Target, an SBF1/SBF2 domain-containing protein from Scleractinia (possibly a single domain of it): MFPVMKRLLHIFSLFLFRCNQADDFEPAKILMNMCFTFFLEVNKEGEEPARQFIVPYLREQPIWKSLRFWNAAFFDAVHSEREIPAISRDVWHSWSPQEQSEYKECDKNSTFAKLGTFLSNMKAFGLSNDTCDEFLHKMSTIADLSDGK

Starting design, an 86-residue minibinder: NEKIKEIELVIEILFYFLKSSNTKNQKSMEFLIRELLDLVDEVMEEVENDDDDDDDFPVPKEELKELIKEFEKALKEAEEAIKARK

Computed backbone of the complex, before any changes:
């Protein structure tokens, strides 16, 4: 890795440290997404090219251990990235109870899929299985997901 | 070859962050912009001082230099906007 990339990652590390001290989660969320967007291609003899993401270089930052950060980021993702369109009150009331139940189940499944992605990201940043299980339980309750499965 | 690819990645990351960022959070952003301006000078120096051009890269060096200059301009504009809010 060239000195320019090392310098950039050092700058981002200092920035993440400042974000944690200030509870400044918006720019930290941008850097979280960056870690899973950009990668280096790694070529080894006799092997297929591999992708090395930036996550390992930024993993040692205290903000990633903050459940406050992960709670805020998940809540924002659920509200900003809905995959199932919101429907009007009139449309909802025109549906049968069966149709209403099917819509609710689809919305819960979409939220559960997002939760799975977040747990994978949290593990990539080094959070323990116990911490991830706690997050899963809390978020399942908030999103009306069953935690008994 | 790998050097130029890493420099291109650095520039892509820098543009990604700048486009995504909201300058309204002045404390954290002012520090970052100053550090990134210093990095831009280092990136340009690395591109200009590379005597062993490998022309199999997807982006010619002159295009890379122009992108770096555009990024520097955007950072300076962001810095001035933050200072004007103080």

The site was mostly helical and hydrophobic. Binder helix 1 ran from the target's F2 across L8, F12, M34 and F38 to I30. Helix 2 lay along the target's V4, I11 and F15, near the charged R7, R18 and D24.

All structures were computed, and every statement about binding came from a prediction rather than a measurement. Each mutant was made from the best design so far, called the baseline, and edits always name binder residues.

## Mutant 1

V10M+L39Y changed the helix 1 valine lying against the target's V4, M5 and L8, and the helix 2 leucine against its R7, L8 and I11. The predicted verdict was detrimental. The mutant could not be placed reliably, perhaps because two larger side chains crowded the target's L8.

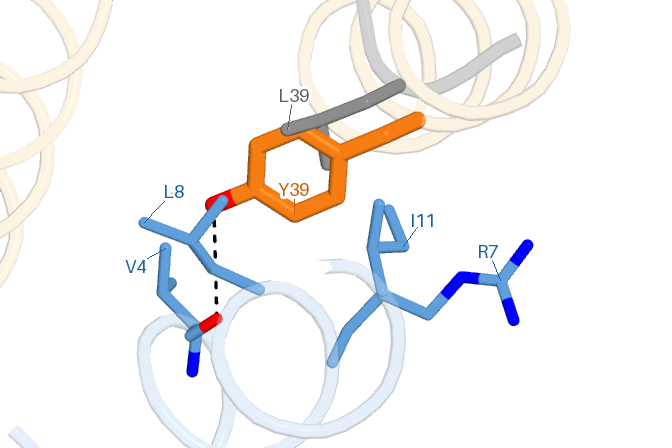
L39Y beside the target's V4, R7, L8 and I11, with the old side chain gray, the new one orange and target residues blue. Each close-up shows one of several predicted models, with close polar atoms joined by dashes; the text goes by what most predictions agree on, which may be fewer bonds.

## Mutant 2

I13V+L32K altered I13, nestled among the target's L8, F12, M34, F38 and I54, and L32, which met its F12 and F15. Predicted affinity was severely compromised, and no dependable pose emerged. Valine may have underfilled the pocket, while lysine brought charge to an aromatic surface.

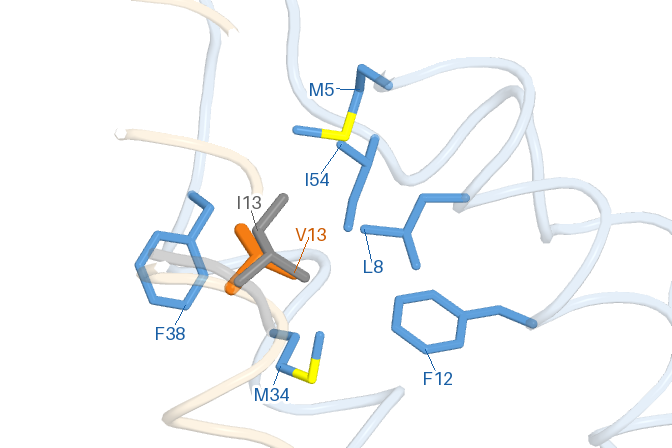
I13V among the target's M5, L8, F12, M34, F38 and I54.

## Mutant 3

K3L+M29Y replaced a helix 1 lysine resting on the target's F2 and a helix 2 methionine that grazed its F15. Predicted recognition was far poorer than in the baseline. The binding mode became uncertain, which such modest original contacts did not explain.

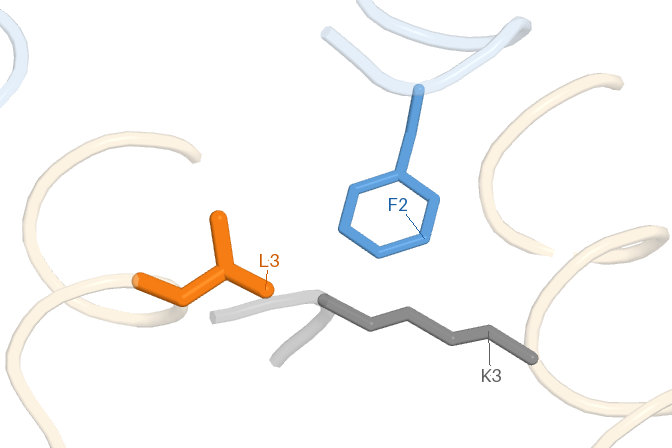
K3L near the target's F2, overlaid on the baseline's pose.

## Mutant 4

I13T+L32M returned to the pocket around the target's M34 and F38 and the patch at its F12 and F15. Incorporating the pair was predicted to reduce affinity sharply, leaving no trustworthy pose. Short, polar threonine probably suited the greasy pocket badly, though methionine at 32 may have contributed.

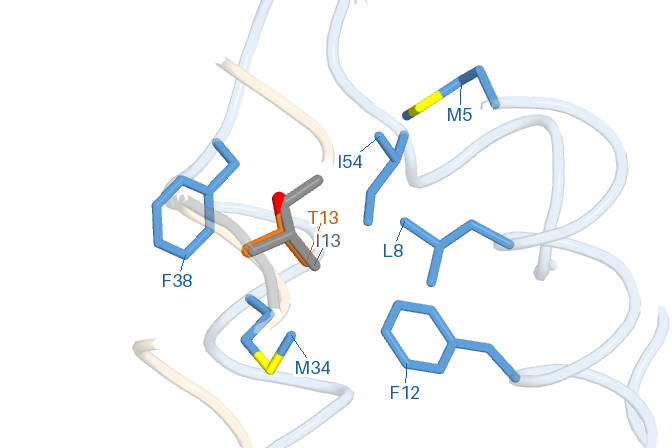
I13T with the target's M5, L8, F12, M34, F38 and I54.

## Mutant 5

I13M+E42D paired another edit in that pocket with one at helix 2's E42, which only brushed the target's V4 and R7. Against the baseline, the mutant won on predicted affinity, and both edits were carried forward.

M13 reached the target's M5 while retaining L8, M34, F38 and I54, and D42 formed a salt bridge with the target's R7. A long, flexible hydrophobe plausibly fitted the pocket better, but the charge pair could equally have supplied the gain.

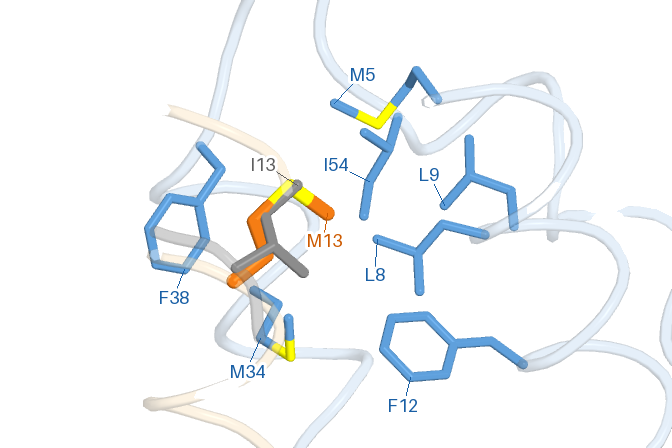
I13M amid the target's M5, L8, L9, F12, M34, F38 and I54.

## Mutant 6

F17V+F31L removed two rings. Helix 1's F17 had covered the target's F12, F15, P27, I30, L31 and M34, and helix 2's F31 its L14 and R18. The mutant performed worse than the baseline in the prediction. V17 retained only the target's F12, and the new leucine scarcely reached R18, suggesting that too little surface was now buried.

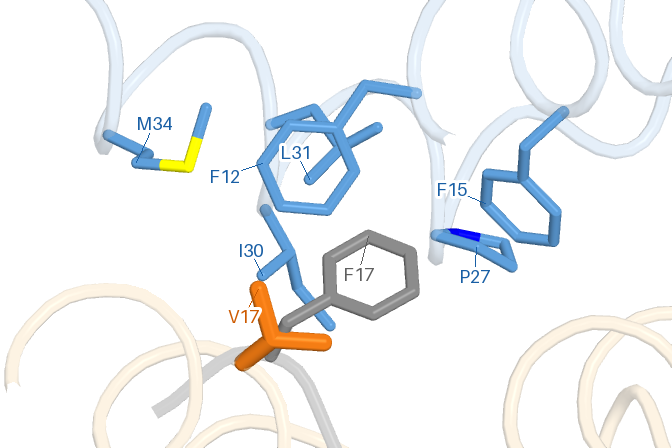
F17V facing the target's F12, F15, P27, I30, L31 and M34.

## Mutant 7

F17L+L32R edited the same broadly packed F17, along with L32, then resting on the target's F15. The computed verdict was strongly detrimental. L17 only skimmed the target's F12 and I30, so leucine apparently could not span the ring's pocket. R32 still met F15, but its charge may have added to the cost.

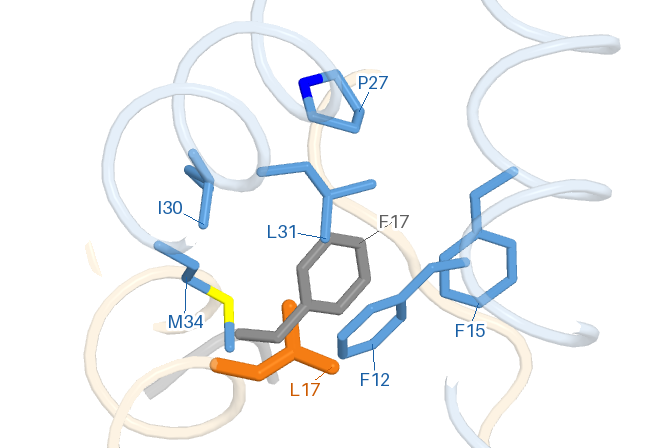
L17 and the original F17 beside the target's F12, F15, P27, I30, L31 and M34.

## Mutant 8

E12W+E46Y put aromatics in place of glutamates with marginal contacts: E12 in helix 1 with the target's F38, and E46 in helix 2 with its V4. Predicted affinity was roughly conserved, and the baseline stayed. Y46 settled against V4, while W12 found no lasting partner. Extra bulk at the rim seemed to offer little.

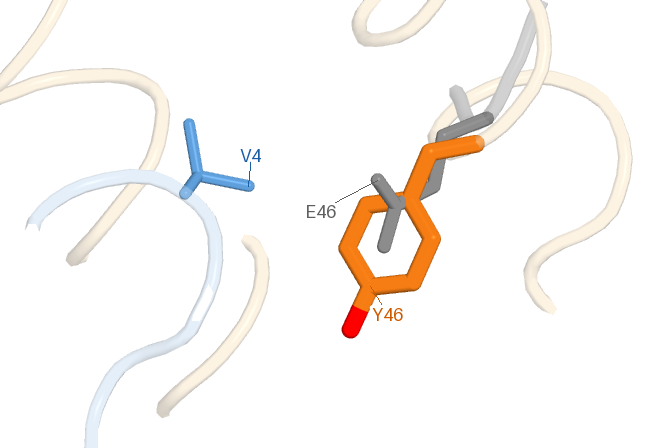
E46Y next to the target's V4.

## Mutant 9

L14K+N25L changed a helix 1 leucine touching the target's L8 and a helix 2 asparagine lightly meeting its A22 and D24. Modelled recognition was much poorer than the baseline's. The binder adopted a different pose, with neither new residue holding a contact. Placing lysine beside the hydrophobic core was one plausible cause.

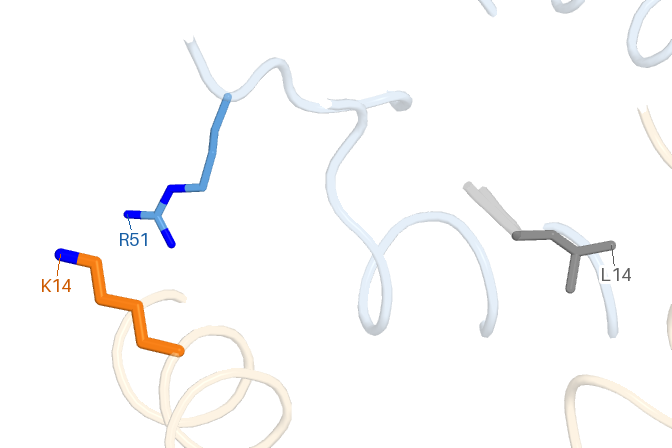
L14K and the target's R51, with the baseline overlaid on the mutant's pose.

## Mutant 10

F17E+N25T revisited the ring lodged between the target's F12 and I30 and the asparagine near its D24. The edits were predicted to cut affinity steeply, and the model found no convincing placement. Burying a carboxylate in that nonpolar pocket was the likeliest problem.

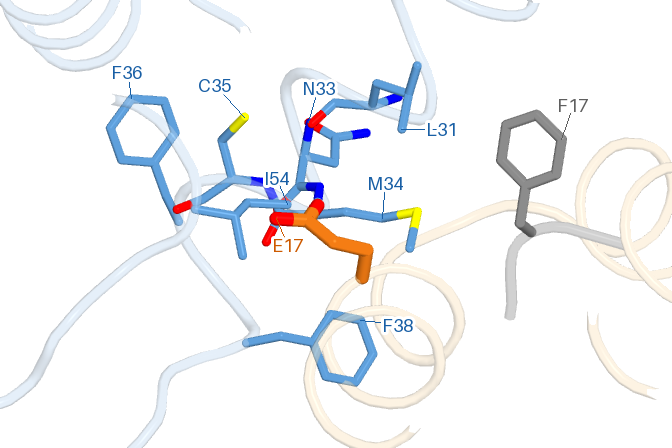
F17E, overlaid on the baseline's pose, with the target's L31, N33, M34, C35, F36, F38 and I54.

## Mutant 11

S28V+D38Q edited two helix 2 residues: S28, against the target's F15, and D38, just within reach of its R7. The mutant beat the baseline on predicted affinity and replaced it, so both edits joined I13M+E42D.

V28 touched the target's F15 and P27, a nonpolar pair likely to prefer valine to serine. Q38 made no stable contact. Elsewhere, the binder's M13 picked up the target's F12, and K3 its P3 and V4, while V10 lost V4 and M5. Neither edit was tested alone.

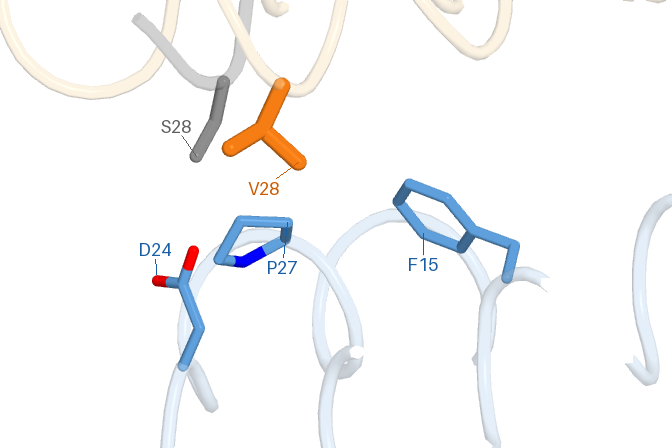
S28V with the target's F15, D24 and P27, the earlier binder overlaid on the mutant's pose.

## Mutant 12

K3E+E72K reversed two charges. K3 lay on the target's P3 and V4, close to the like-charged R7, while E72 in helix 3 had no regular target partner. The mutant was predicted to perform far worse than the baseline.

E3 moved to the target's F2, and K72 stayed unengaged. The binder's E6 lost its hydrogen bonds to the backbone of the target's V4 and M5, bonding to F2 instead. That rearrangement may have outweighed any relief of repulsion.

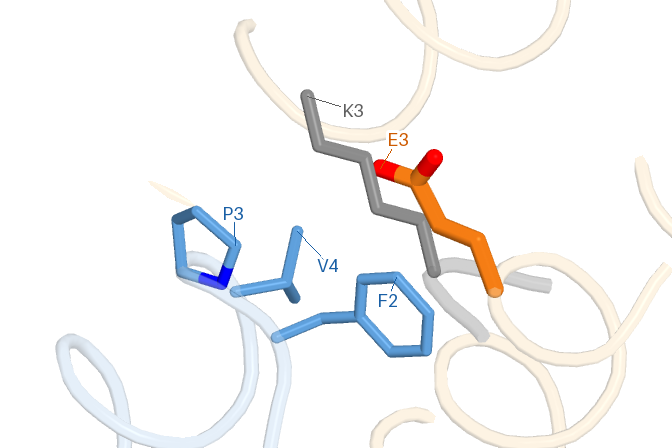
K3E beside the target's F2, P3 and V4.

## Mutant 13

K5R+F17Y altered a helix 1 lysine at the fringe of the target's L40 and the ring now contacting its F12, I30, L31 and M34. The prediction judged the pair detrimental.

R5 merely brushed the target's E41. Y17 gained F15 and P27 but lost L31, and the binder's Y16 lost its hydrogen bond to the backbone of the target's I30. The added hydroxyl may have been awkward in a nonpolar pocket.

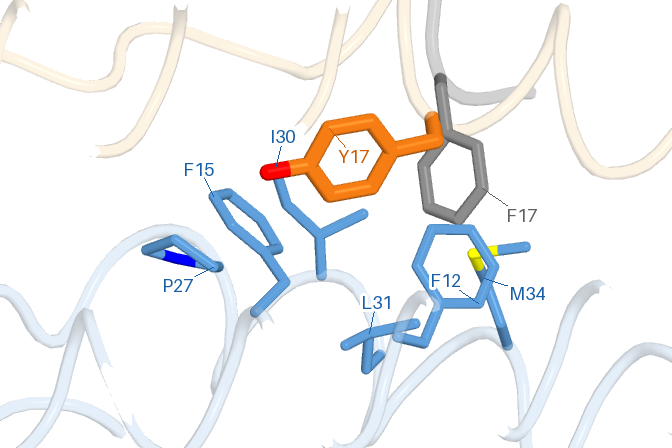
F17Y among the target's F12, F15, P27, I30, L31 and M34.

## Mutant 14

E6D+I7M changed neighbors in helix 1. E6 lay against the target's F2 and V4 and hydrogen-bonded to the backbone of V4 and M5, whereas I7 had no consistent contact. Expected affinity was badly compromised.

The pose shifted, D6 kept only the target's F2, and M7 remained unengaged. Aspartate, one methylene shorter, probably could not reach the backbone that glutamate had held.

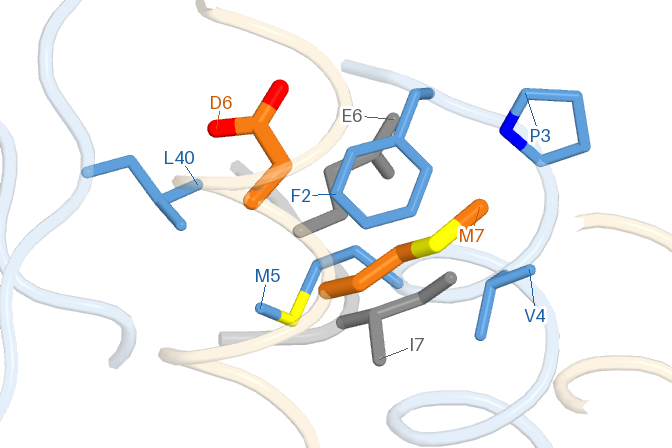
E6D+I7M near the target's F2, P3, V4, M5 and L40.

## Mutant 15

E6D+E35V combined that shortening of the backbone-bonded glutamate with an edit to helix 2's E35, which lay on the target's I11. Predicted recognition fell far below the baseline's, with no reliable complex. A second large loss involving D6 pointed toward side-chain reach, although E35V could have shared the blame.

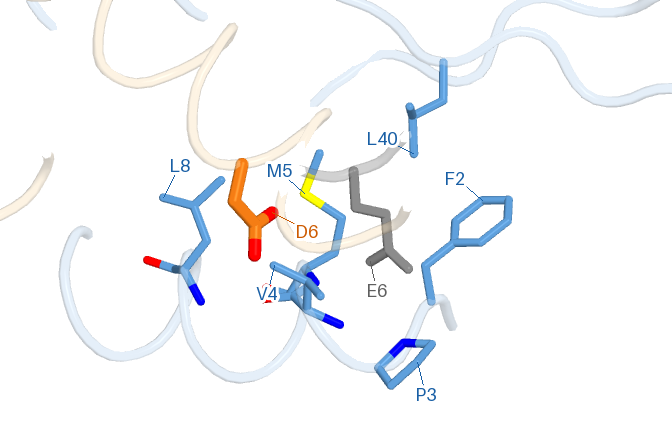
E6D, overlaid on the baseline's pose, with the target's F2, P3, V4, M5, L8 and L40.

## Mutant 16

E2R+E6P replaced two helix 1 glutamates touching the target's F2, the second also bonded to its V4 and M5 backbone. The edits were predicted to reduce affinity.

The pose shifted and R2 disengaged. P6 leaned on the target's F2 and L40 but could not reproduce the hydrogen bonds. That nonpolar packing may have made the loss milder than with aspartate.

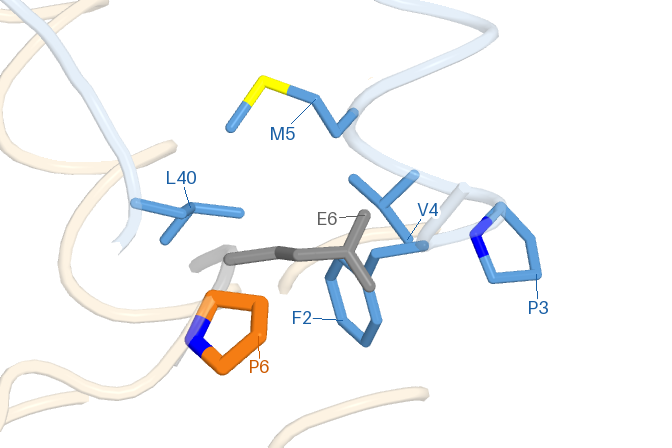
E6P beside the target's F2, P3, V4, M5 and L40.

## Mutant 17

L32Y+L36Q changed two helix 2 leucines, L32 on the target's F12 and F15, and L36 on its L8, I11 and F12. Against the baseline, the mutant lost heavily on predicted affinity.

In a shifted pose, Y32 met the target's I11, L14 and F15, while Q36 touched I11 and hydrogen-bonded to R7. Both had left F12, and the polar bond apparently did not repay the lost hydrophobic packing.

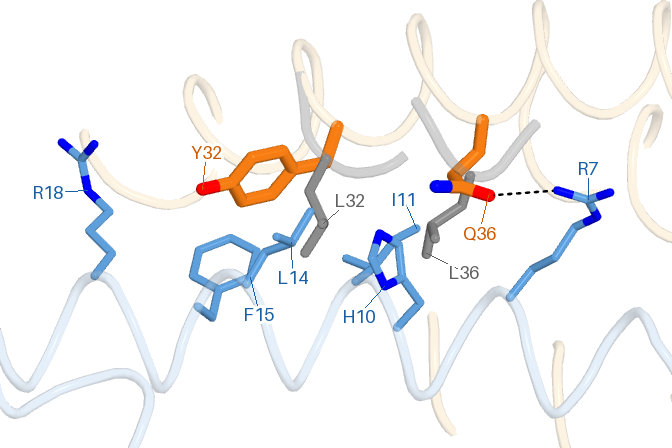
L32Y+L36Q with the target's R7, H10, I11, L14, F15 and R18, the baseline overlaid on the mutant's pose.

## Mutant 18

F31G+L32F edited F31, which lay against the target's R18, and L32, on its F12 and F15. The mutant performed far worse than the baseline in the model.

G31 lost its contact. F32 added the target's I11, but the binder's M13 lost F12. Glycine may have weakened helix 2, or the larger ring may have disturbed the core packing.

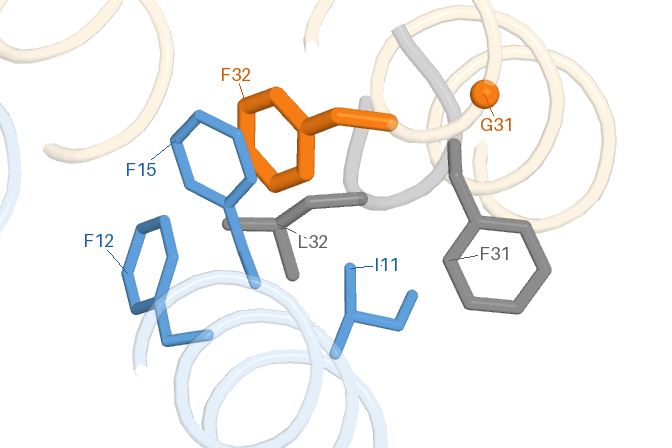
F31G+L32F with the target's I11, F12 and F15, the baseline overlaid on the mutant's pose.

## What the target wants

The best design was mutant 11, carrying I13M+S28V+D38Q+E42D: NEKIKEIELVIEMLFYFLKSSNTKNQKVMEFLIRELLQLVDDVMEEVENDDDDDDDFPVPKEELKELIKEFEKALKEAEEAIKARK

It was predicted to bind far better than the start, with a confidently modelled interface.

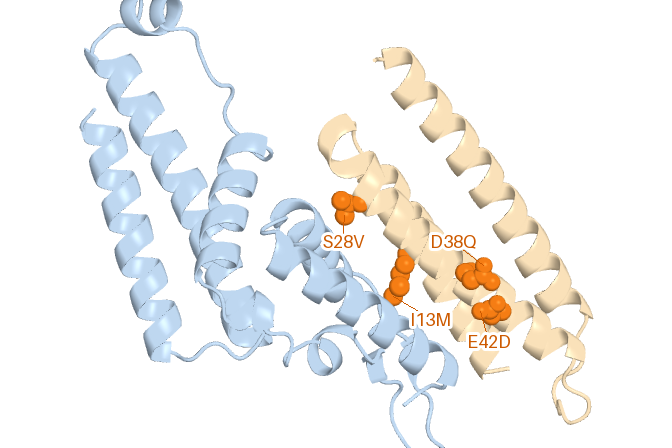
The final complex, with the target pale blue, the binder pale orange and side chains differing from the start as orange spheres.

The predictions favored a closely fitted hydrophobic core, though paired edits left each position's role an inference. On binder helix 1, they favored methionine at 13, among the target's L8, F12, M34, F38 and I54, and phenylalanine at 17, against its F12, I30, L31 and M34. The binder's L9, V10 and Y16 completed this face.

On helix 2, they favored valine at 28 for the target's F15 and P27, phenylalanine at 31 for R18, and leucines at 32, 36 and 39 along L8, I11, F12 and F15. Every mutant that replaced the binder's L32 fared far worse.

At the edge, the preferred design kept lysine at 3 and glutamate at 6, the latter long enough to bond to the target's V4 and M5 backbone. An acid near the target's R7 also appeared useful: the salt bridge came from the binder's D42 in mutant 5 and from E46 in the final model.

The predictions argued against shortening the side chains at 6, 13 or 17, adding charged or polar groups to the core, and enlarging residues that already fitted. Aromatics added at rim positions 12 and 46 brought no clear predicted benefit.